Researcher: How can a small helical protein hold a surface made mostly of loops and strands, where oily side chains lie among charges and exposed backbone? The target is the type VI secretion lipoprotein VasD.

Target sequence: MNRQRYLRLSIQALFLMAFALLSGCGSSSHSVPTHYSLVFRAHPQVNDAAPLKVRVLLLKSDADFMSADFYSLQNNAAGLLGGNLLNSDQFFLMPGQLNKALKGQTTPEARYIGILAEYQSLDGKKWRLSLPLPVPDEGHFYQIWQSSPDELKADIIADISGLRAVNE

Starting minibinder: DEDEEEREAELALRLARAFARAFLRMEEVIEESDGGDEDEKEEALEKLDERAQKFAEQAWEEYRRRKRLRAARQ

Modeller: Two binder helices meet that surface, which includes the target's Pro51, Phe92 and Met94. All structures and binding effects here are computed, not measured. Mutations are always in the binder, and each candidate is compared with the parent sequence, the best so far.

Researcher: What about serine in place of Asp49, which forms a salt bridge from the second helix to target Lys100?

Modeller: Predicted affinity is lower. Serine hardly reaches Lys100, and losing the charge pair probably explains the cost.

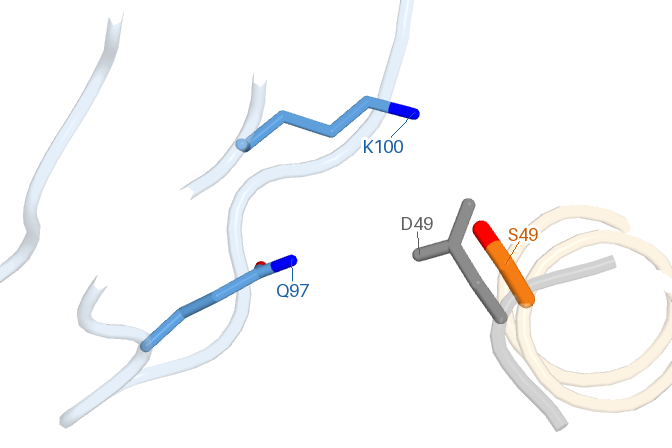
Serine in place of Asp49 near Gln97 and Lys100, with the old side chain gray, the new orange and target residues blue. The close-ups each come from a single predicted structure, whose polar contacts are dashed; only those that persist from model to model count as bonds in the text.

Researcher: And proline in place of Glu57, with phenylalanine in place of Tyr63? Glu57 lies against target Phe92, and Tyr63 hydrogen-bonds to target Gln120.

Modeller: The pair is predicted to impair binding severely, and no reliable pose emerges. Proline may disrupt the helix, while phenylalanine lacks the hydrogen-bonding hydroxyl; either could matter.

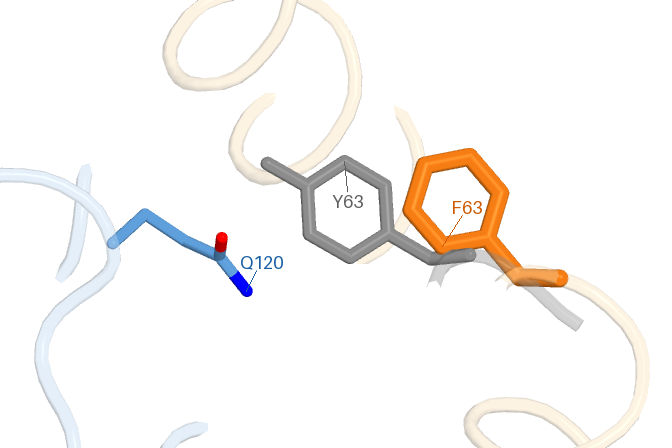
Phenylalanine in place of Tyr63, overlaid on the parent pose near target Gln120.

Researcher: Leu24, in the first helix, touches target Gly96 and Gln97. What does methionine in its place do?

Modeller: It is predicted to improve binding and joins the parent sequence. Met24 contacts the target's Met94 and Gln97; its flexible, unbranched chain may follow this loop more easily.

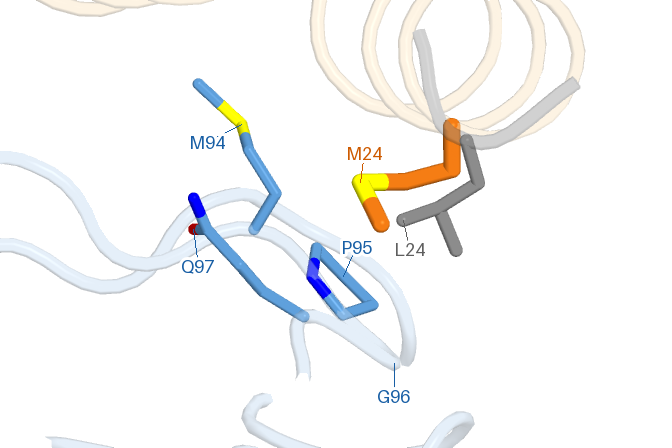
Methionine in place of Leu24, beside target Met94 through Gln97.

Researcher: Then tyrosine in place of Met24, at that contact with Met94 and Gln97?

Modeller: Predicted affinity falls sharply. Tyrosine touches only target Gly96, suggesting that a rigid ring fits the loop poorly.

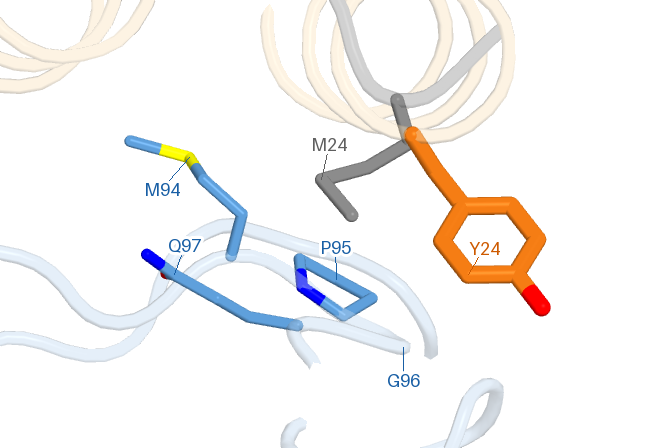
Tyrosine in place of Met24, beside target Met94 through Gln97.

Researcher: Consider leucine in place of both Met24 and Ala52, and asparagine in place of Gln53. Ala52 grazes target Met94; Gln53 rests on target Phe92 and hydrogen-bonds to its backbone.

Modeller: Predicted affinity is much lower. Leu24 has no stable contact, Leu52 still only grazes Met94, and Asn53 keeps the hydrogen bond without the packing. Lost packing at 24 and 53 may both contribute.

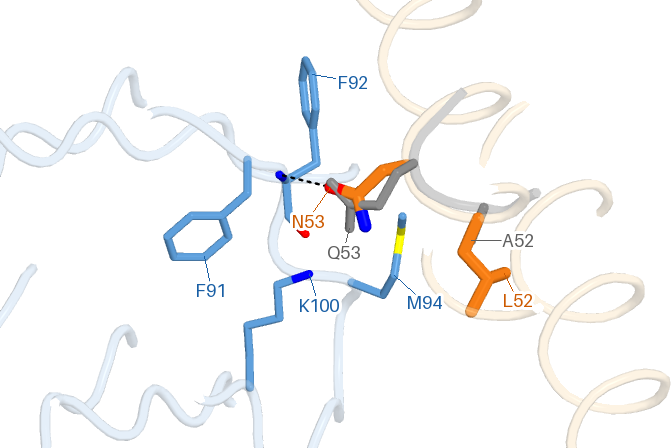
Asparagine in place of Gln53 and leucine in place of Ala52, near target Phe92 and Met94.

Researcher: What of valine in place of Ala20, methionine in place of Gln53 and arginine in place of Ala56? On the target, Ala20 touches Pro51 and Pro95, Gln53 holds Phe92, and Ala56 touches Pro51 and Phe92.

Modeller: These are predicted to impair binding greatly, leaving the pose uncertain. Crowding at 20, a lost hydrogen bond at 53 or a buried charge at 56 could be responsible.

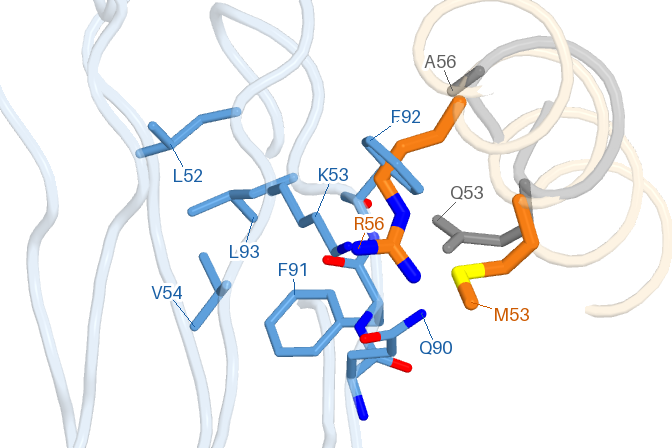
Arginine in place of Ala56 and methionine in place of Gln53, overlaid on the parent pose near target Lys53 and Phe92.

Researcher: Suppose we put glutamine in place of Glu27, which has no stable contact, and methionine in place of Ala56, against Pro51 and Phe92?

Modeller: Predicted affinity is higher, so both carry forward. Gln27 hydrogen-bonds to the backbone of target Gly96 and Leu98 and lies against Leu98, while Met56 retains alanine's partners. Binder Phe19 gains target Met94, and Met24 trades Met94 and Gln97 for target Pro44. An amide can donate hydrogen bonds that a carboxylate cannot, and methionine offers more oily surface, but their contributions cannot be separated.

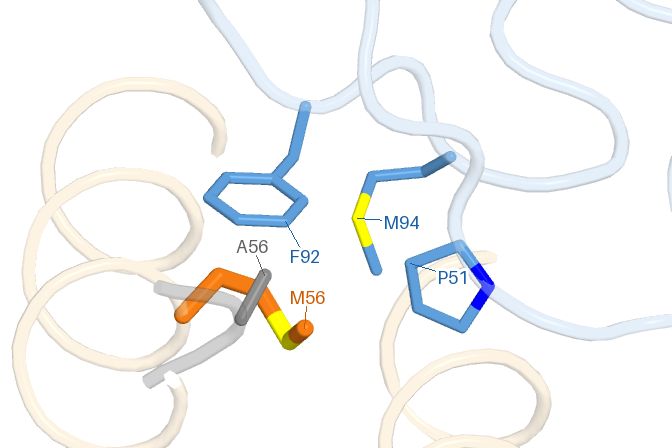
Methionine in place of Ala56, near target Pro51, Phe92 and Met94.

Researcher: How about tyrosine in place of Leu13, isoleucine in place of Ala20 and glutamate in place of Asp49? Leu13 brushes target Ala50 and Gln120, Ala20 meets the two prolines, and Asp49 now bonds with target Gln97 as well as Lys100.

Modeller: Predicted affinity drops steeply, with no dependable pose. Isoleucine may crowd the prolines, though the other mutations could also hurt.

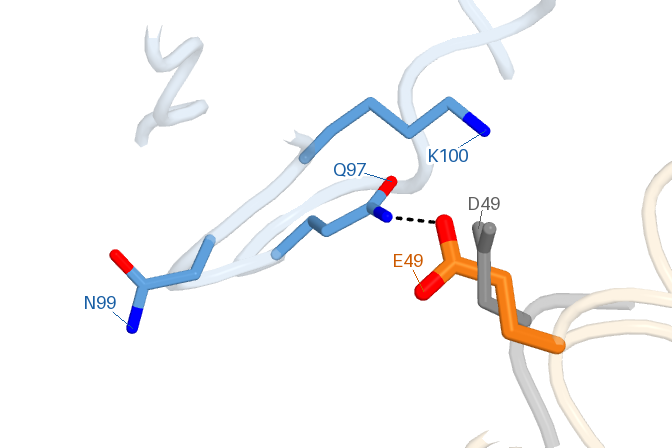
Glutamate in place of Asp49, near target Gln97, Asn99 and Lys100.

Researcher: And isoleucine in place of both Glu31, which touches target Leu98, and Gln53, on Phe92?

Modeller: That is predicted to impair binding badly, and the placement is unreliable. Isoleucine's side chain cannot replace Gln53's hydrogen bond, which is one possible cause.

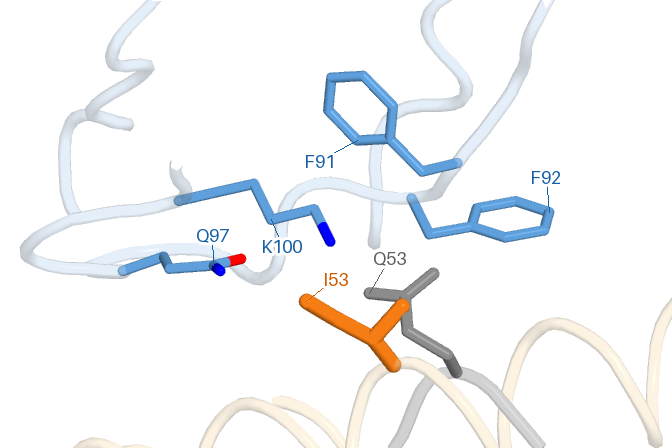
Isoleucine in place of Gln53, near target Phe91 and Phe92.

Researcher: Phe23 lies against target Met94 and Gln97. What happens with proline in its place?

Modeller: Predicted affinity is far lower, without a trustworthy pose. Proline removes the aromatic surface and probably distorts the first helix.

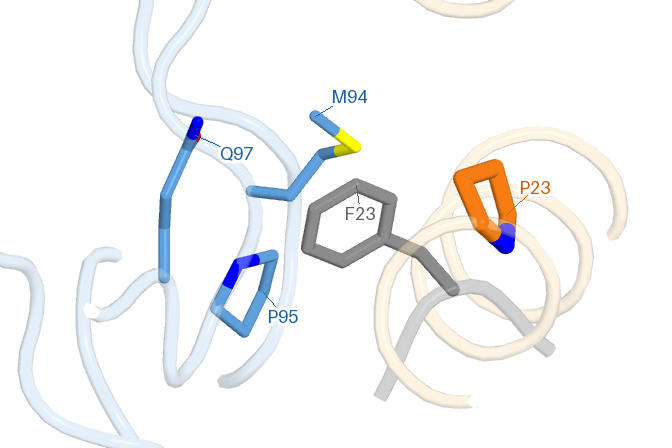
Proline in place of Phe23, near target Met94, Pro95 and Gln97.

Researcher: Take phenylalanine in place of Leu13, glutamate in place of Phe23 and leucine in place of Glu31. The originals brush Ala50 and Gln120, cover Met94 and Gln97, and touch Leu98, respectively.

Modeller: Together they are predicted to impair binding markedly. Phe13 contacts target Asp48, Ala50 and Gln120, but Glu23 scarcely meets Met94, Leu31 loses contact, and binder Gln27 loses its bond to Gly96. A charge probably suits the oily Met94 poorly.

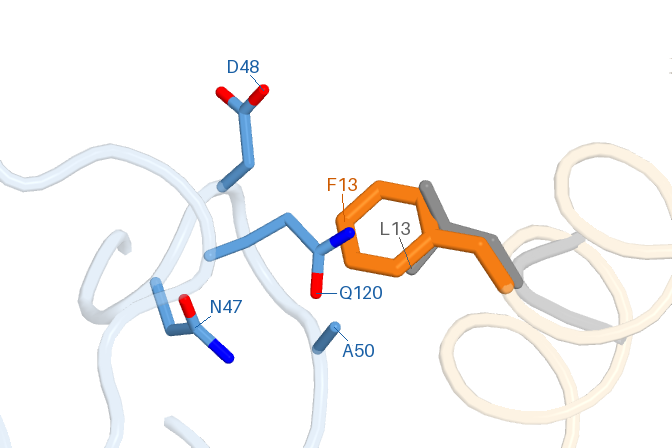
Phenylalanine in place of Leu13, near target Asp48, Ala50 and Gln120.

Researcher: What about methionine in place of Ala16, and tryptophan in place of both Ala20 and Met24? On the target, both alanines touch Pro51, Ala20 also meets Pro95, and Met24 contacts Pro44, Pro95 and Gly96.

Modeller: Predicted affinity is much lower, and no convincing pose forms. Two bulky rings may hold the helix away from the loops.

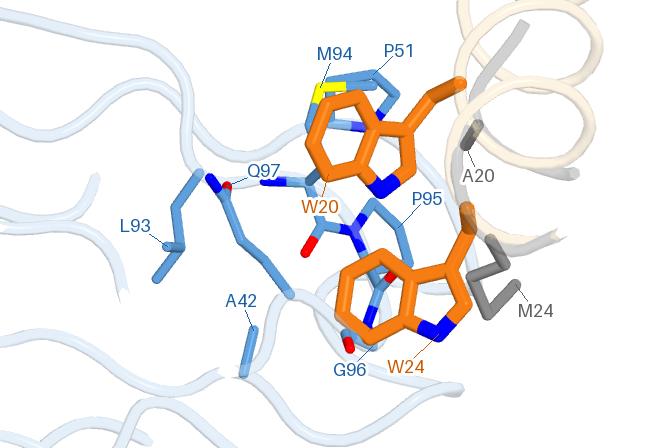
Tryptophan in place of Ala20 and Met24, overlaid on the parent pose near target Pro51, Pro95 and Gly96.

Researcher: Arg17 hydrogen-bonds to the backbone of target Asp48 and touches Ala50. With tyrosine in its place?

Modeller: The mutation is predicted to impair binding strongly. Tyrosine contacts target Ala50 and Pro51 but lacks the hydrogen bond, and binder Ala16, Phe19 and Ala20 each lose a contact. Arginine seems to anchor this stretch.

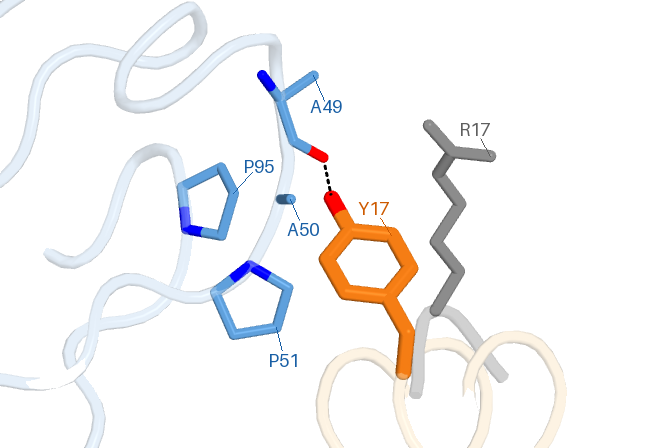
Tyrosine in place of Arg17 near target Ala50 and Pro51, with the parent overlaid on the new pose.

Researcher: And valine in place of Leu13 and Phe19, with isoleucine in place of Phe23? Leu13 has its light contacts, and both rings rest on target Met94.

Modeller: Predicted affinity falls a long way. The pose shifts: Val13 meets target Gln120, Val19 loses contact and Ile23 only skims Met94. Smaller, branched side chains probably cannot cover it as the rings do.

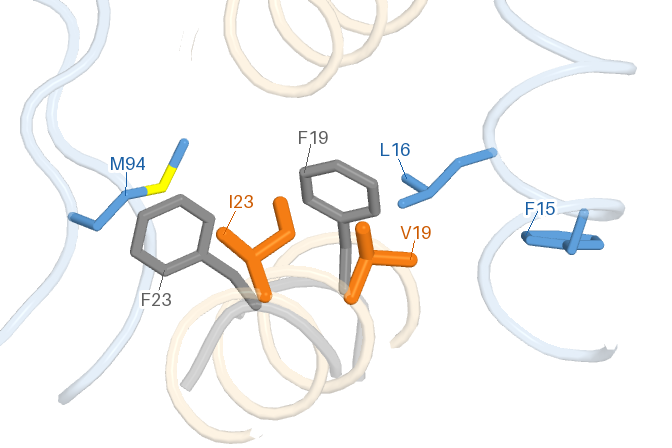
Isoleucine in place of Phe23 and valine in place of Phe19 near target Phe15, Leu16 and Met94, with the parent overlaid on the new pose.

Researcher: What of tryptophan in place of Leu13, at Ala50 and Gln120, and methionine in place of Phe23, at Met94 and Gln97?

Modeller: They are predicted to impair binding substantially. Trp13 spreads across target Ala50, Pro51, Phe92 and Gln120, but Met23 has no stable partner, and binder Ala16, Phe19 and Ala20 lose contacts. The gains apparently cannot offset those losses.

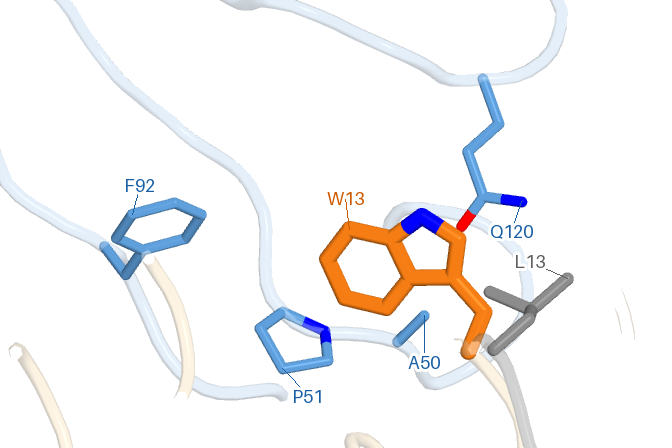
Tryptophan in place of Leu13, near target Ala50, Pro51, Phe92 and Gln120.

Researcher: Consider methionine in place of Ala16, glutamate in place of Met26 and valine in place of Glu31. Ala16 touches target Pro51, Met26 has no stable contact, and Glu31 touches target Leu98.

Modeller: This candidate is predicted to improve binding and becomes the parent sequence. Met16 stays on Pro51, Glu26 remains out of contact and Val31 only brushes Leu98. Methionine might cover the proline better, but the contacts do not establish the cause.

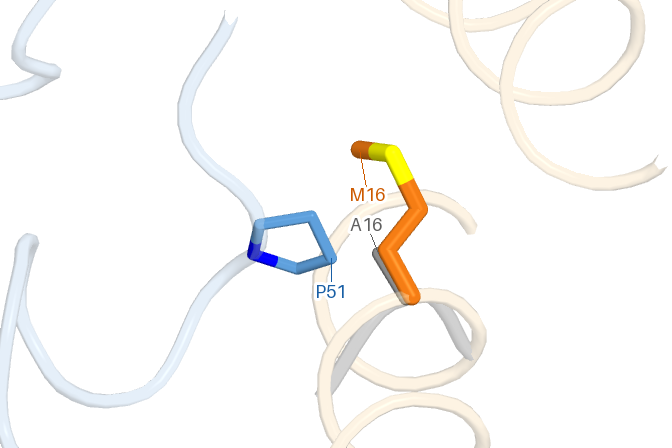
Methionine in place of Ala16, beside target Pro51.

Researcher: And glutamate in place of Asp39, with arginine in place of Glu61? Neither original has a stable target contact.

Modeller: Predicted affinity is essentially unchanged, so the parent sequence stays. Neither replacement engages the target, which probably explains it.

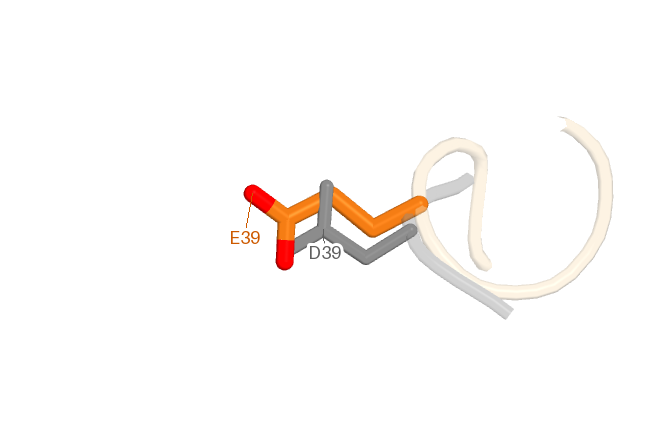
Glutamate in place of Asp39, with no target residue near enough to draw.

Researcher: Which design is best overall, and what does this target want?

Modeller: The best carries Met16, Met24, Glu26, Gln27, Val31 and Met56, with a confidently modelled interface and much higher predicted affinity than the start.

Final sequence: DEDEEEREAELALRLMRAFARAFMREQEVIVESDGGDEDEKEEALEKLDERAQKFMEQAWEEYRRRKRLRAARQ

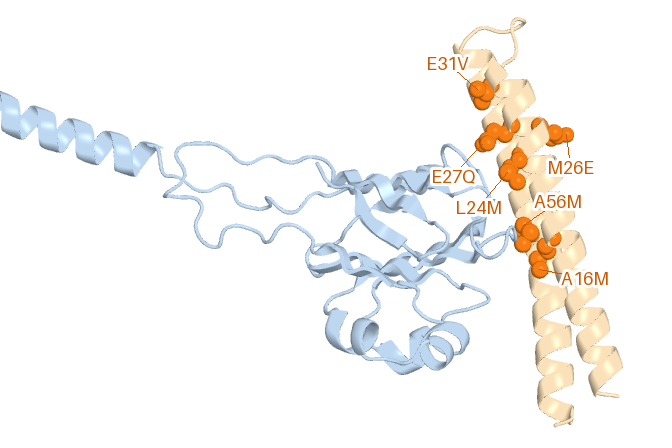
The final complex, target pale blue and binder pale orange, with changed side chains as orange spheres.

The predictions favor an oily center. Binder Met16, Ala20 and Met56 surround target Pro51; Phe19 and Phe23 cover target Met94; Met56 and Trp60 rest on target Phe92; and flexible Met24 follows the neighboring loops. Around these they favor polar anchors: binder Arg17, Gln27 and Gln53 bonding to target backbone, Asp49 pairing with target Lys100, and Tyr63 bonding to target Gln120.

They argue against tyrosine at 17 or 24, losing the charge at 49, and proline in the contacting helices. Enlarging Ala20, replacing Gln53 and using other non-aromatic residues at 23 also look unfavorable, though that evidence comes only from combined mutations.